# Reading a nonpolar groove: a nanobody against an NlpC/P60 domain

How does a small protein hold on to a surface that is mostly greasy but edged with charge? That is the problem posed by this target, an NlpC/P60 domain-containing protein from Pseudomonadota. Its site joins a helix to neighboring strands and loops. Nonpolar side chains there reward close, well-shaped packing, while scattered polar and charged groups must be satisfied or left in water.

The binder is a nanobody, numbered sequentially from its first residue. Both structures and outcomes are computed, not measured: each verdict on binding comes from a model's score of the interface.

Target sequence: MDIPYRYGGNTPKGGFDCSGLIVYVYNKAAGIKLPRTIQLMSTKGRSIEGQPPAPGDLVFFNTTGEKYSHAGIYVGQGRFVHAPSAGGTVRLDYITSPYWAAKFTEARRITP

Starting nanobody: EVQLVESGGGLVQAGGSLRLSCVASGIISDTDAMAWYRQPPGNERDWVATILGGLTFYADSVKGRFTVSRDNAKNTLYLQMNSLEPEDTATYYCWDFYYQIWGQGTLVTVSS

Co-folded model of the target and the binder:
Amino acid sequence: MDIPYRYGGNTPKGGFDCSGLIVYVYNKAAGIKLPRTIQLMSTKGRSIEGQPPAPGDLVFFNTTGEKYSHAGIYVGQGRFVHAPSAGGTVRLDYITSPYWAAKFTEARRITP
Amino acid sequence: EVQLVESGGGLVQAGGSLRLSCVASGIISDTDAMAWYRQPPGNERDWVATILGGLTFYADSVKGRFTVSRDNAKNTLYLQMNSLEPEDTATYYCWDFYYQIWGQGTLVTVSS
Repeated sequence: MDIPYRYGGNTPKGGFDCSGLIVYVYNKAAGIKLPRTIQLMSTKGRSIEGQPPAPGDLVFFNTTGEKYSHAGIYVGQGRFVHAPSAGGTVRLDYITSPYWAAKFTEARRITP
Repeated sequence: EVQLVESGGGLVQAGGSLRLSCVASGIISDTDAMAWYRQPPGNERDWVATILGGLTFYADSVKGRFTVSRDNAKNTLYLQMNSLEPEDTATYYCWDFYYQIWGQGTLVTVSS
């Protein structure tokens, strides 16, 4: 996972921001077009209402003081993939880590 | 109906290699969002590797030893497992993110 974070990025070659990674993956992997912003993504699919997420679900975080300011794709066993911030690369983090658990907003299932 | 069928499991000595296959039927598009999980005897299913739109991600325990890949023409997901250890003994399952379905599993036994 050496793909750099790039503000506005949505391709592996050009880098990704957090919503750009999600848009890329859902478009390439499932033909699903998601909105470009995390806030608009948070209106799509269905809330899992505090149930544990399943692989593929979007996980949302409050990193700026707003509930839907960051997101990633859940892959299982507490792990999610995301483009974290400038200076970073696409990586896995744990929802259960102290930092991410404190910022967790909800998970949503996009696929039917 | 969409089905996933794993194969390629078996008994192998430590240090050996196996290649697992997961054939997907009923998939119409070239989706590329699939993953491998494994369930060791008496334990819960654990994440192994994921492919999402050509991007690959691995659990730390298998990084450098296992390679996930997909042949879109054959609708087949592969897991190349090298340098196998007894701790890799498990039933291996594939997962499709779009259809949210599991295969039936293929048993891998690594003897010391």

On the target, Tyr24, Val25, Lys28 and Ala29 lie on the helix, and Ile73, Val75, Val81 and Leu92 on the strands. The starting nanobody has no reliable modelled placement, so its contacts cannot be described.

## 1. Positions 30 and 53

What happens when aspartate 30 to asparagine, in CDR1, is joined by glycine 53 to valine, in CDR2? Predicted binding is improved, and this candidate becomes the current lead. Asn30 now rests on the target's Ala29 and Ala30, while Val53 reaches Tyr24, Lys28 and Ala29. A likely reason is that valine offers a nonpolar surface that glycine lacks, though the two substitutions are not separated.

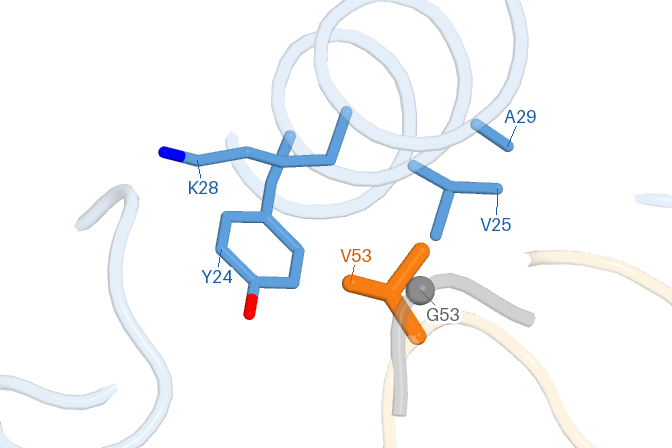
Glycine 53 to valine near target residues Tyr24, Val25, Lys28 and Ala29, with the old side chain gray, the new one orange and the target's residues blue. Throughout, dashed lines are the polar contacts of just the one model drawn; a bond that most other predictions lack is treated as absent in the text.

## 2. Position 31

CDR1 residue Thr31 only grazes the target's Ala29. Would threonine 31 to tyrosine make more of that spot? The candidate ranks lower than the current lead, which stays in place. The model no longer settles on a reliable placement, so no new contacts can be read. Perhaps the large aromatic ring is too bulky for this edge of the helix.

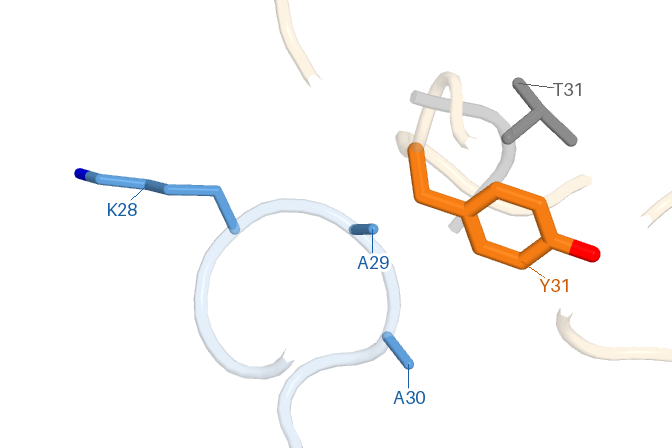
Threonine 31 to tyrosine, shown with target residues Lys28, Ala29 and Ala30.

## 3. Positions 50 and 52

Can CDR2 take threonine 50 to serine together with leucine 52 to phenylalanine? Predicted binding is greatly reduced, and the lead is kept. In the lead, Leu52 sits against the target's Val25 and Thr50 lightly touches Val75; the candidate has no dependable placement. Phenylalanine is nonpolar like leucine but larger, so size may be the trouble, although the serine could contribute.

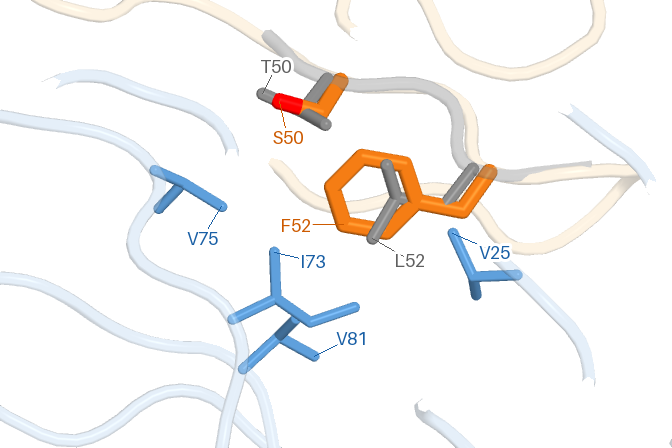
Leucine 52 to phenylalanine and threonine 50 to serine, near target residues Val25, Ile73, Val75 and Val81.

## 4. Positions 32 and 97

What if aspartate 32 to asparagine in CDR1 is paired with phenylalanine 97 to tryptophan in CDR3? Predicted binding is essentially unchanged, and the lead stays as it was. Asp32 had lain against the target's Ala29; the Asn32 side chain instead hydrogen-bonds to the backbone of Lys28. Trp97 gives up Pro55, Ile73 and Val75 but keeps Gly56 and gains Tyr26, Ala29, Ala30 and Pro112. One nonpolar aromatic seems able to stand in for another here, with contacts traded rather than simply added.

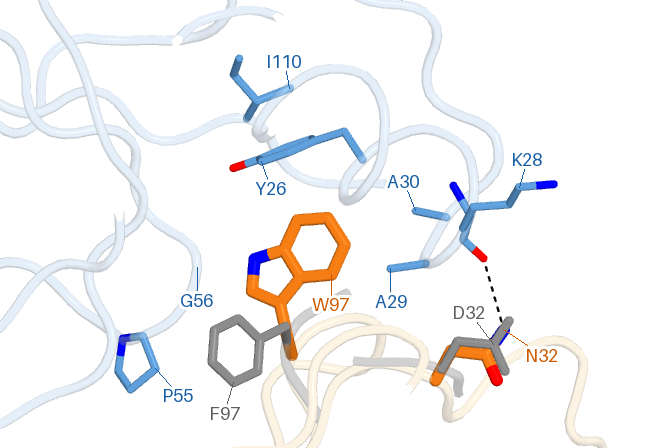
Phenylalanine 97 to tryptophan and aspartate 32 to asparagine, with target residues including Tyr26, Lys28, Ala29, Pro55 and Gly56.

## 5. Positions 31 and 55

Does threonine 31 to asparagine with leucine 55 to phenylalanine, in CDR1 and CDR2, help the fit? The candidate ranks lower, and the lead holds. Asn31 still only brushes the target's Ala29. Phe55 keeps Leu55's contact with Ile3 and adds Met1, Pro12, Phe16 and Tyr24, yet the binder's Asn30 and Asp32 both lose Ala29. The larger ring may gain its contacts at the expense of CDR1, but the pair cannot be untangled.

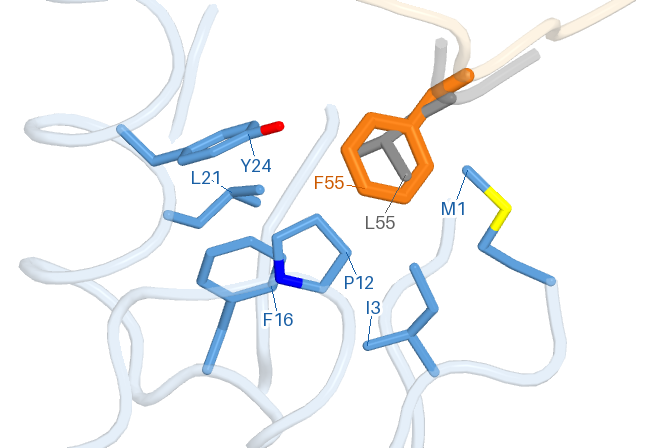
Leucine 55 to phenylalanine among target residues Met1, Ile3, Pro12, Phe16, Leu21 and Tyr24.

## 6. Position 52

Leu52 faces the target's Val25. How does leucine 52 to lysine fare there? Predicted binding is greatly reduced, so leucine remains in the lead. No reliable placement survives from which to read new contacts. The probable cause is simple: a charged side chain is poorly suited to a nonpolar surface.

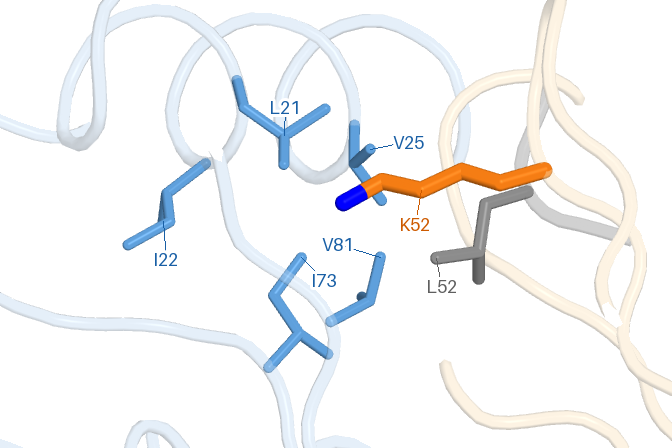
Leucine 52 to lysine, laid onto the earlier design's pose, near target residues Leu21, Ile22, Val25, Ile73 and Val81.

## 7. Positions 57 and 97

Can aliphatic side chains replace two aromatics, with phenylalanine 57 to isoleucine in CDR2 and phenylalanine 97 to leucine in CDR3? Predicted binding falls sharply, and neither substitution is carried forward. In the lead, Phe57 covers the target's Val81, Val90 and Leu92, while Phe97 covers Pro55, Gly56, Ile73 and Val75. The candidate has no settled placement. Losing aromatic surface at both places may be too much, but this test does not say which loss matters more.

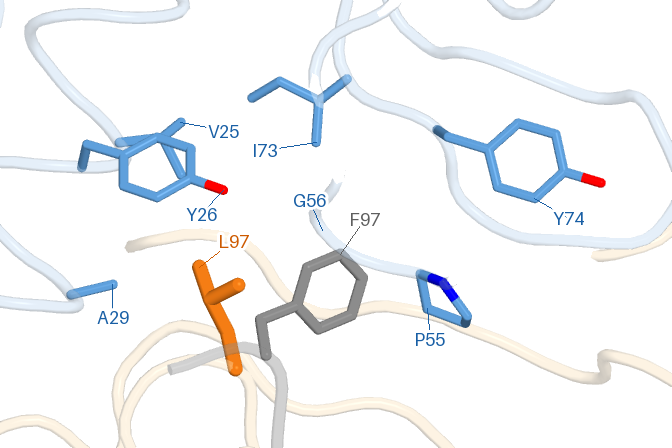
Phenylalanine 97 to leucine, shown with target residues including Val25, Tyr26, Pro55, Gly56 and Ile73.

## 8. Positions 54 and 97

Now phenylalanine 97 to leucine returns, this time with glycine 54 to glutamate in CDR2. Does the new partner matter? The candidate ranks higher and becomes the current lead, carrying both substitutions. Gly54 had no lasting contact; Glu54 meets the target's Pro12 and hydrogen-bonds to Tyr24. Leu97 keeps Gly56 and picks up Tyr26, but leaves Pro55, Ile73 and Val75. The new polar contact with Tyr24 plausibly helps, though the pair is tested only together.

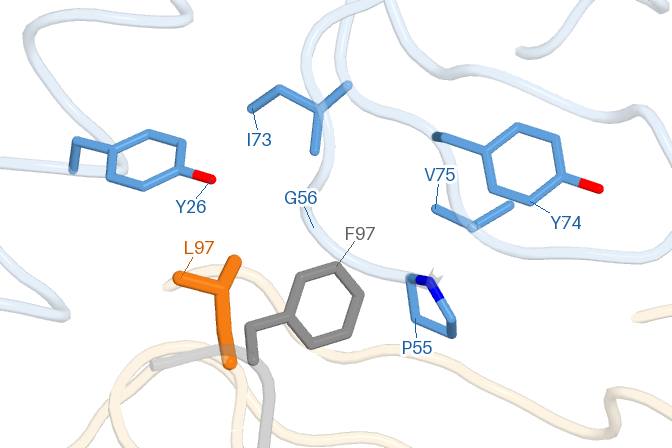
Phenylalanine 97 to leucine beside target residues Tyr26, Pro55, Gly56, Ile73, Tyr74 and Val75.

## 9. Positions 30 and 57

What follows from asparagine 30 to aspartate, restoring the original CDR1 residue, alongside phenylalanine 57 to tyrosine in CDR2? Predicted binding is greatly reduced, and the lead is retained. Asp30 still only skims the target's Lys28 and Ala29, now with Ala30. Tyr57 holds Val81 and Leu92 and gains Met1 but loses Val90, and the binder's Gln100 loses its side-chain hydrogen bond to the backbone of Pro55. Tyrosine's added hydroxyl may sit badly against this nonpolar patch; the aspartate's share is unknown.

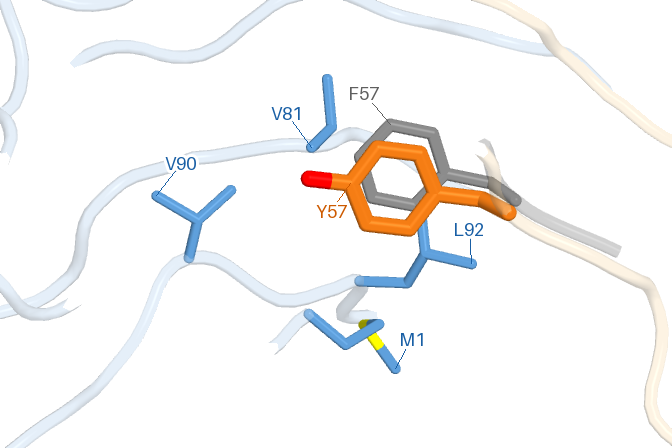
Phenylalanine 57 to tyrosine near target residues Met1, Val81, Val90 and Leu92.

## 10. Position 99

Tyr99, in CDR3, makes no lasting contact with the target. Does tyrosine 99 to glutamine change anything? Predicted binding is greatly improved, and Gln99 enters the current lead. Its own contact is slight, a light touch on Thr111. Elsewhere, the binder's Asp32 meets Lys28, Asp46 hydrogen-bonds to Gln77 and Leu52 reaches Val81, while Leu97 loses Tyr26. These modest shifts do not fully explain so large a gain.

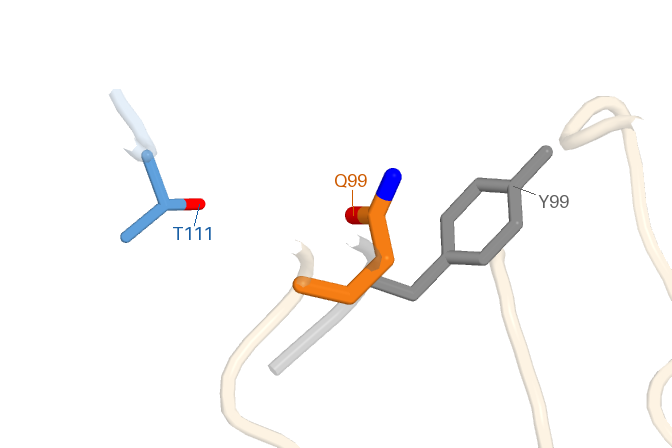
Tyrosine 99 to glutamine, shown with target residue Thr111.

## 11. Positions 29 and 52

Could serine 29 to leucine in CDR1 and leucine 52 to tryptophan in CDR2 widen the nonpolar contact? Predicted binding is greatly reduced, and the lead stands. Leu29, like Ser29, finds no steady partner. Trp52 keeps the target's Val25 and Val81 and adds Ile73 and Val75, but Asp46 loses its hydrogen bond to Gln77 and Asp32 leaves Lys28. Tryptophan's bulk may disturb the surrounding fit, so more contact here does not mean stronger predicted binding.

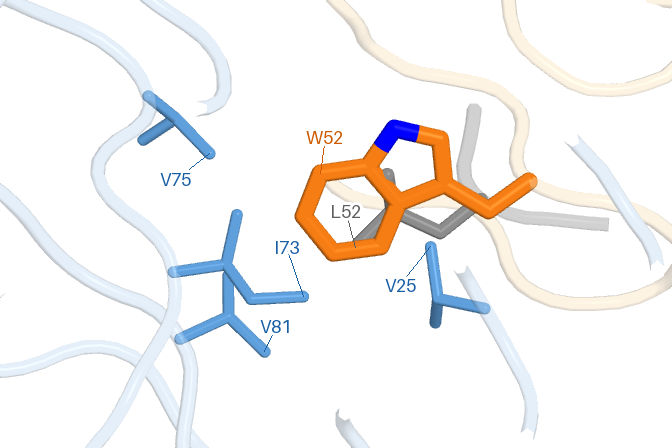
Leucine 52 to tryptophan among target residues Val25, Ile73, Val75 and Val81.

## 12. Positions 30 and 98

What if asparagine 30 to methionine in CDR1 is combined with tyrosine 98 to isoleucine in CDR3? The candidate ranks higher, and both substitutions join the current lead. Asn30's side chain had hydrogen-bonded to the backbone of Lys28; Met30 has no steady contact. Ile98 keeps the target's Tyr26 and Ala30, and its backbone still hydrogen-bonds to Thr111, but it gives up Ile32, Ile110 and Pro112. With fewer direct contacts at both positions, the gain is not explained by the contacts.

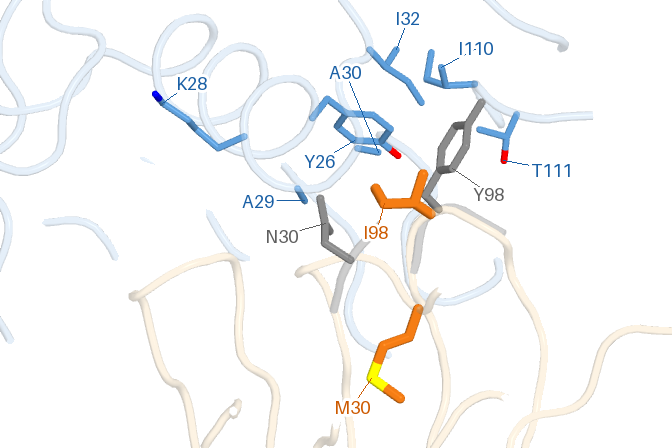
Tyrosine 98 to isoleucine and asparagine 30 to methionine, with target residues including Tyr26, Lys28, Ala29, Ala30 and Thr111.

## 13. Position 52

Would a smaller side chain suit CDR2 better, through leucine 52 to threonine? Predicted binding is greatly reduced, and Leu52 is kept. Thr52 still touches the target's Val25, but around it Asp46 loses its hydrogen bond to Gln77, Glu54 its packing against Tyr24, and Phe57 its contact with Leu92. Threonine is smaller and more polar than leucine, so it probably fills this nonpolar spot less well.

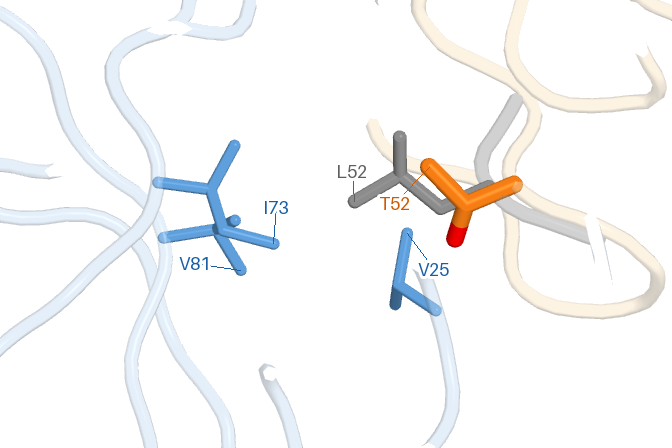
Leucine 52 to threonine near target residues Val25, Ile73 and Val81.

## 14. Position 32

Asp32, in CDR1, lies on the target's Ala29, and their backbones share a hydrogen bond. Does aspartate 32 to serine upset this? Predicted binding is about the same, and the lead keeps its aspartate. Ser32 merely grazes Lys28 and Ala29, and the backbone bond is gone, while the binder's Thr31 gains Ala29 and Leu52 gains Val81. Those gains may offset the loss, which would suggest that the acidic side chain is not essential.

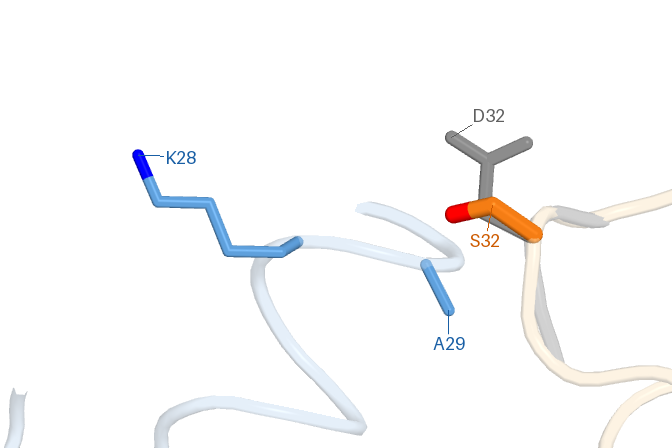
Aspartate 32 to serine, shown with target residues Lys28 and Ala29.

## 15. Position 52

Can a polar ring work in CDR2, with leucine 52 to histidine? The candidate ranks far lower, and the lead is unchanged. His52 keeps the target's Val25 and even adds Ile73, yet the binder's Glu54 loses both its hydrogen bond to Tyr24 and its packing there. Histidine's polarity is probably a poor match for these nonpolar neighbors.

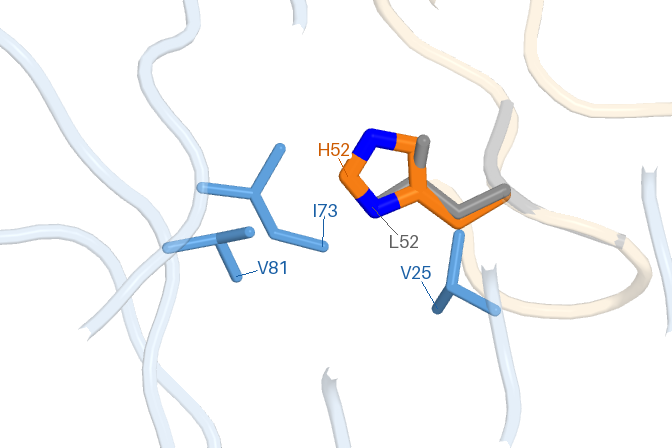
Leucine 52 to histidine beside target residues Val25, Ile73 and Val81.

## 16. Positions 31 and 98

What does swapping polarity do, with threonine 31 to isoleucine in CDR1 and isoleucine 98 to glutamine in CDR3? Predicted binding is greatly reduced, and neither substitution is adopted. Ile31 loses Thr31's contact with the target's Ala30. Gln98 keeps Ala30 but loses Tyr26 and the backbone hydrogen bond to Thr111. Polar glutamine may suit Tyr26's surroundings less well than isoleucine, though the two effects remain mixed.

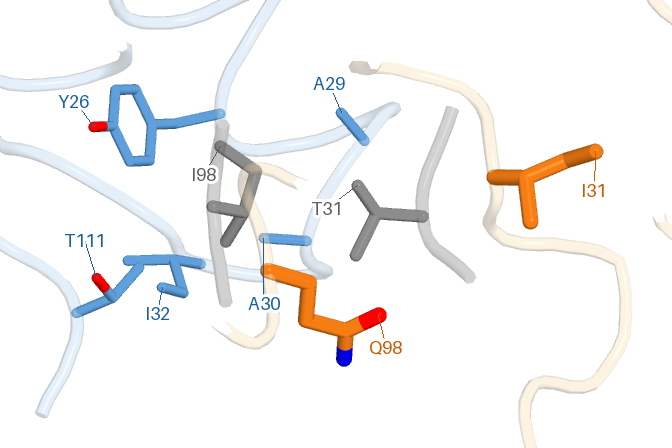
Isoleucine 98 to glutamine and threonine 31 to isoleucine, near target residues Tyr26, Ala29, Ala30, Ile32 and Thr111.

## The final design

The best design overall is the lead formed by the methionine 30 and isoleucine 98 candidate. It also carries Val53, Glu54, Leu97 and Gln99, and it ranks far higher than the starting nanobody, with a confidently modelled interface.

Final nanobody: EVQLVESGGGLVQAGGSLRLSCVASGIISMTDAMAWYRQPPGNERDWVATILVELTFYADSVKGRFTVSRDNAKNTLYLQMNSLEPEDTATYYCWDLIQQIWGQGTLVTVSS

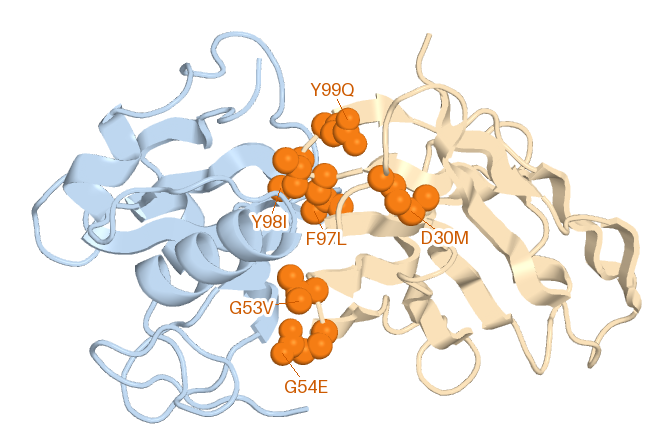
The whole final complex, with the target pale blue, the binder pale orange and the side chains that differ from the start as orange spheres.

## What this target wants from a binder

The predictions favor a nonpolar CDR2 core. Leu52, against the target's Val25, is the clearest case: phenylalanine, lysine, tryptophan, threonine and histidine all rank far lower, though the two larger nonpolar ones came with partners. Position 57 appears to want phenylalanine against Val81, Val90 and Leu92; isoleucine and tyrosine both fared badly, but never alone. Val53 and Glu54 belong to improved pairs, one adding nonpolar surface near the helix, the other a hydrogen bond to Tyr24.

In CDR3, position 97 accepts different nonpolar side chains, depending on their partners. Isoleucine at 98 and glutamine at 99 are favored, the latter on its own evidence. In CDR1, threonine is the safest choice at 31, while 32 tolerates change and 30 remains unresolved.

Trp47, Trp95 and Gln100 also anchor the modelled interface, through nonpolar packing and hydrogen bonds, but were never varied. What to avoid is charge, polarity or excess bulk at position 52, and the assumption that more contacts mean better predicted binding.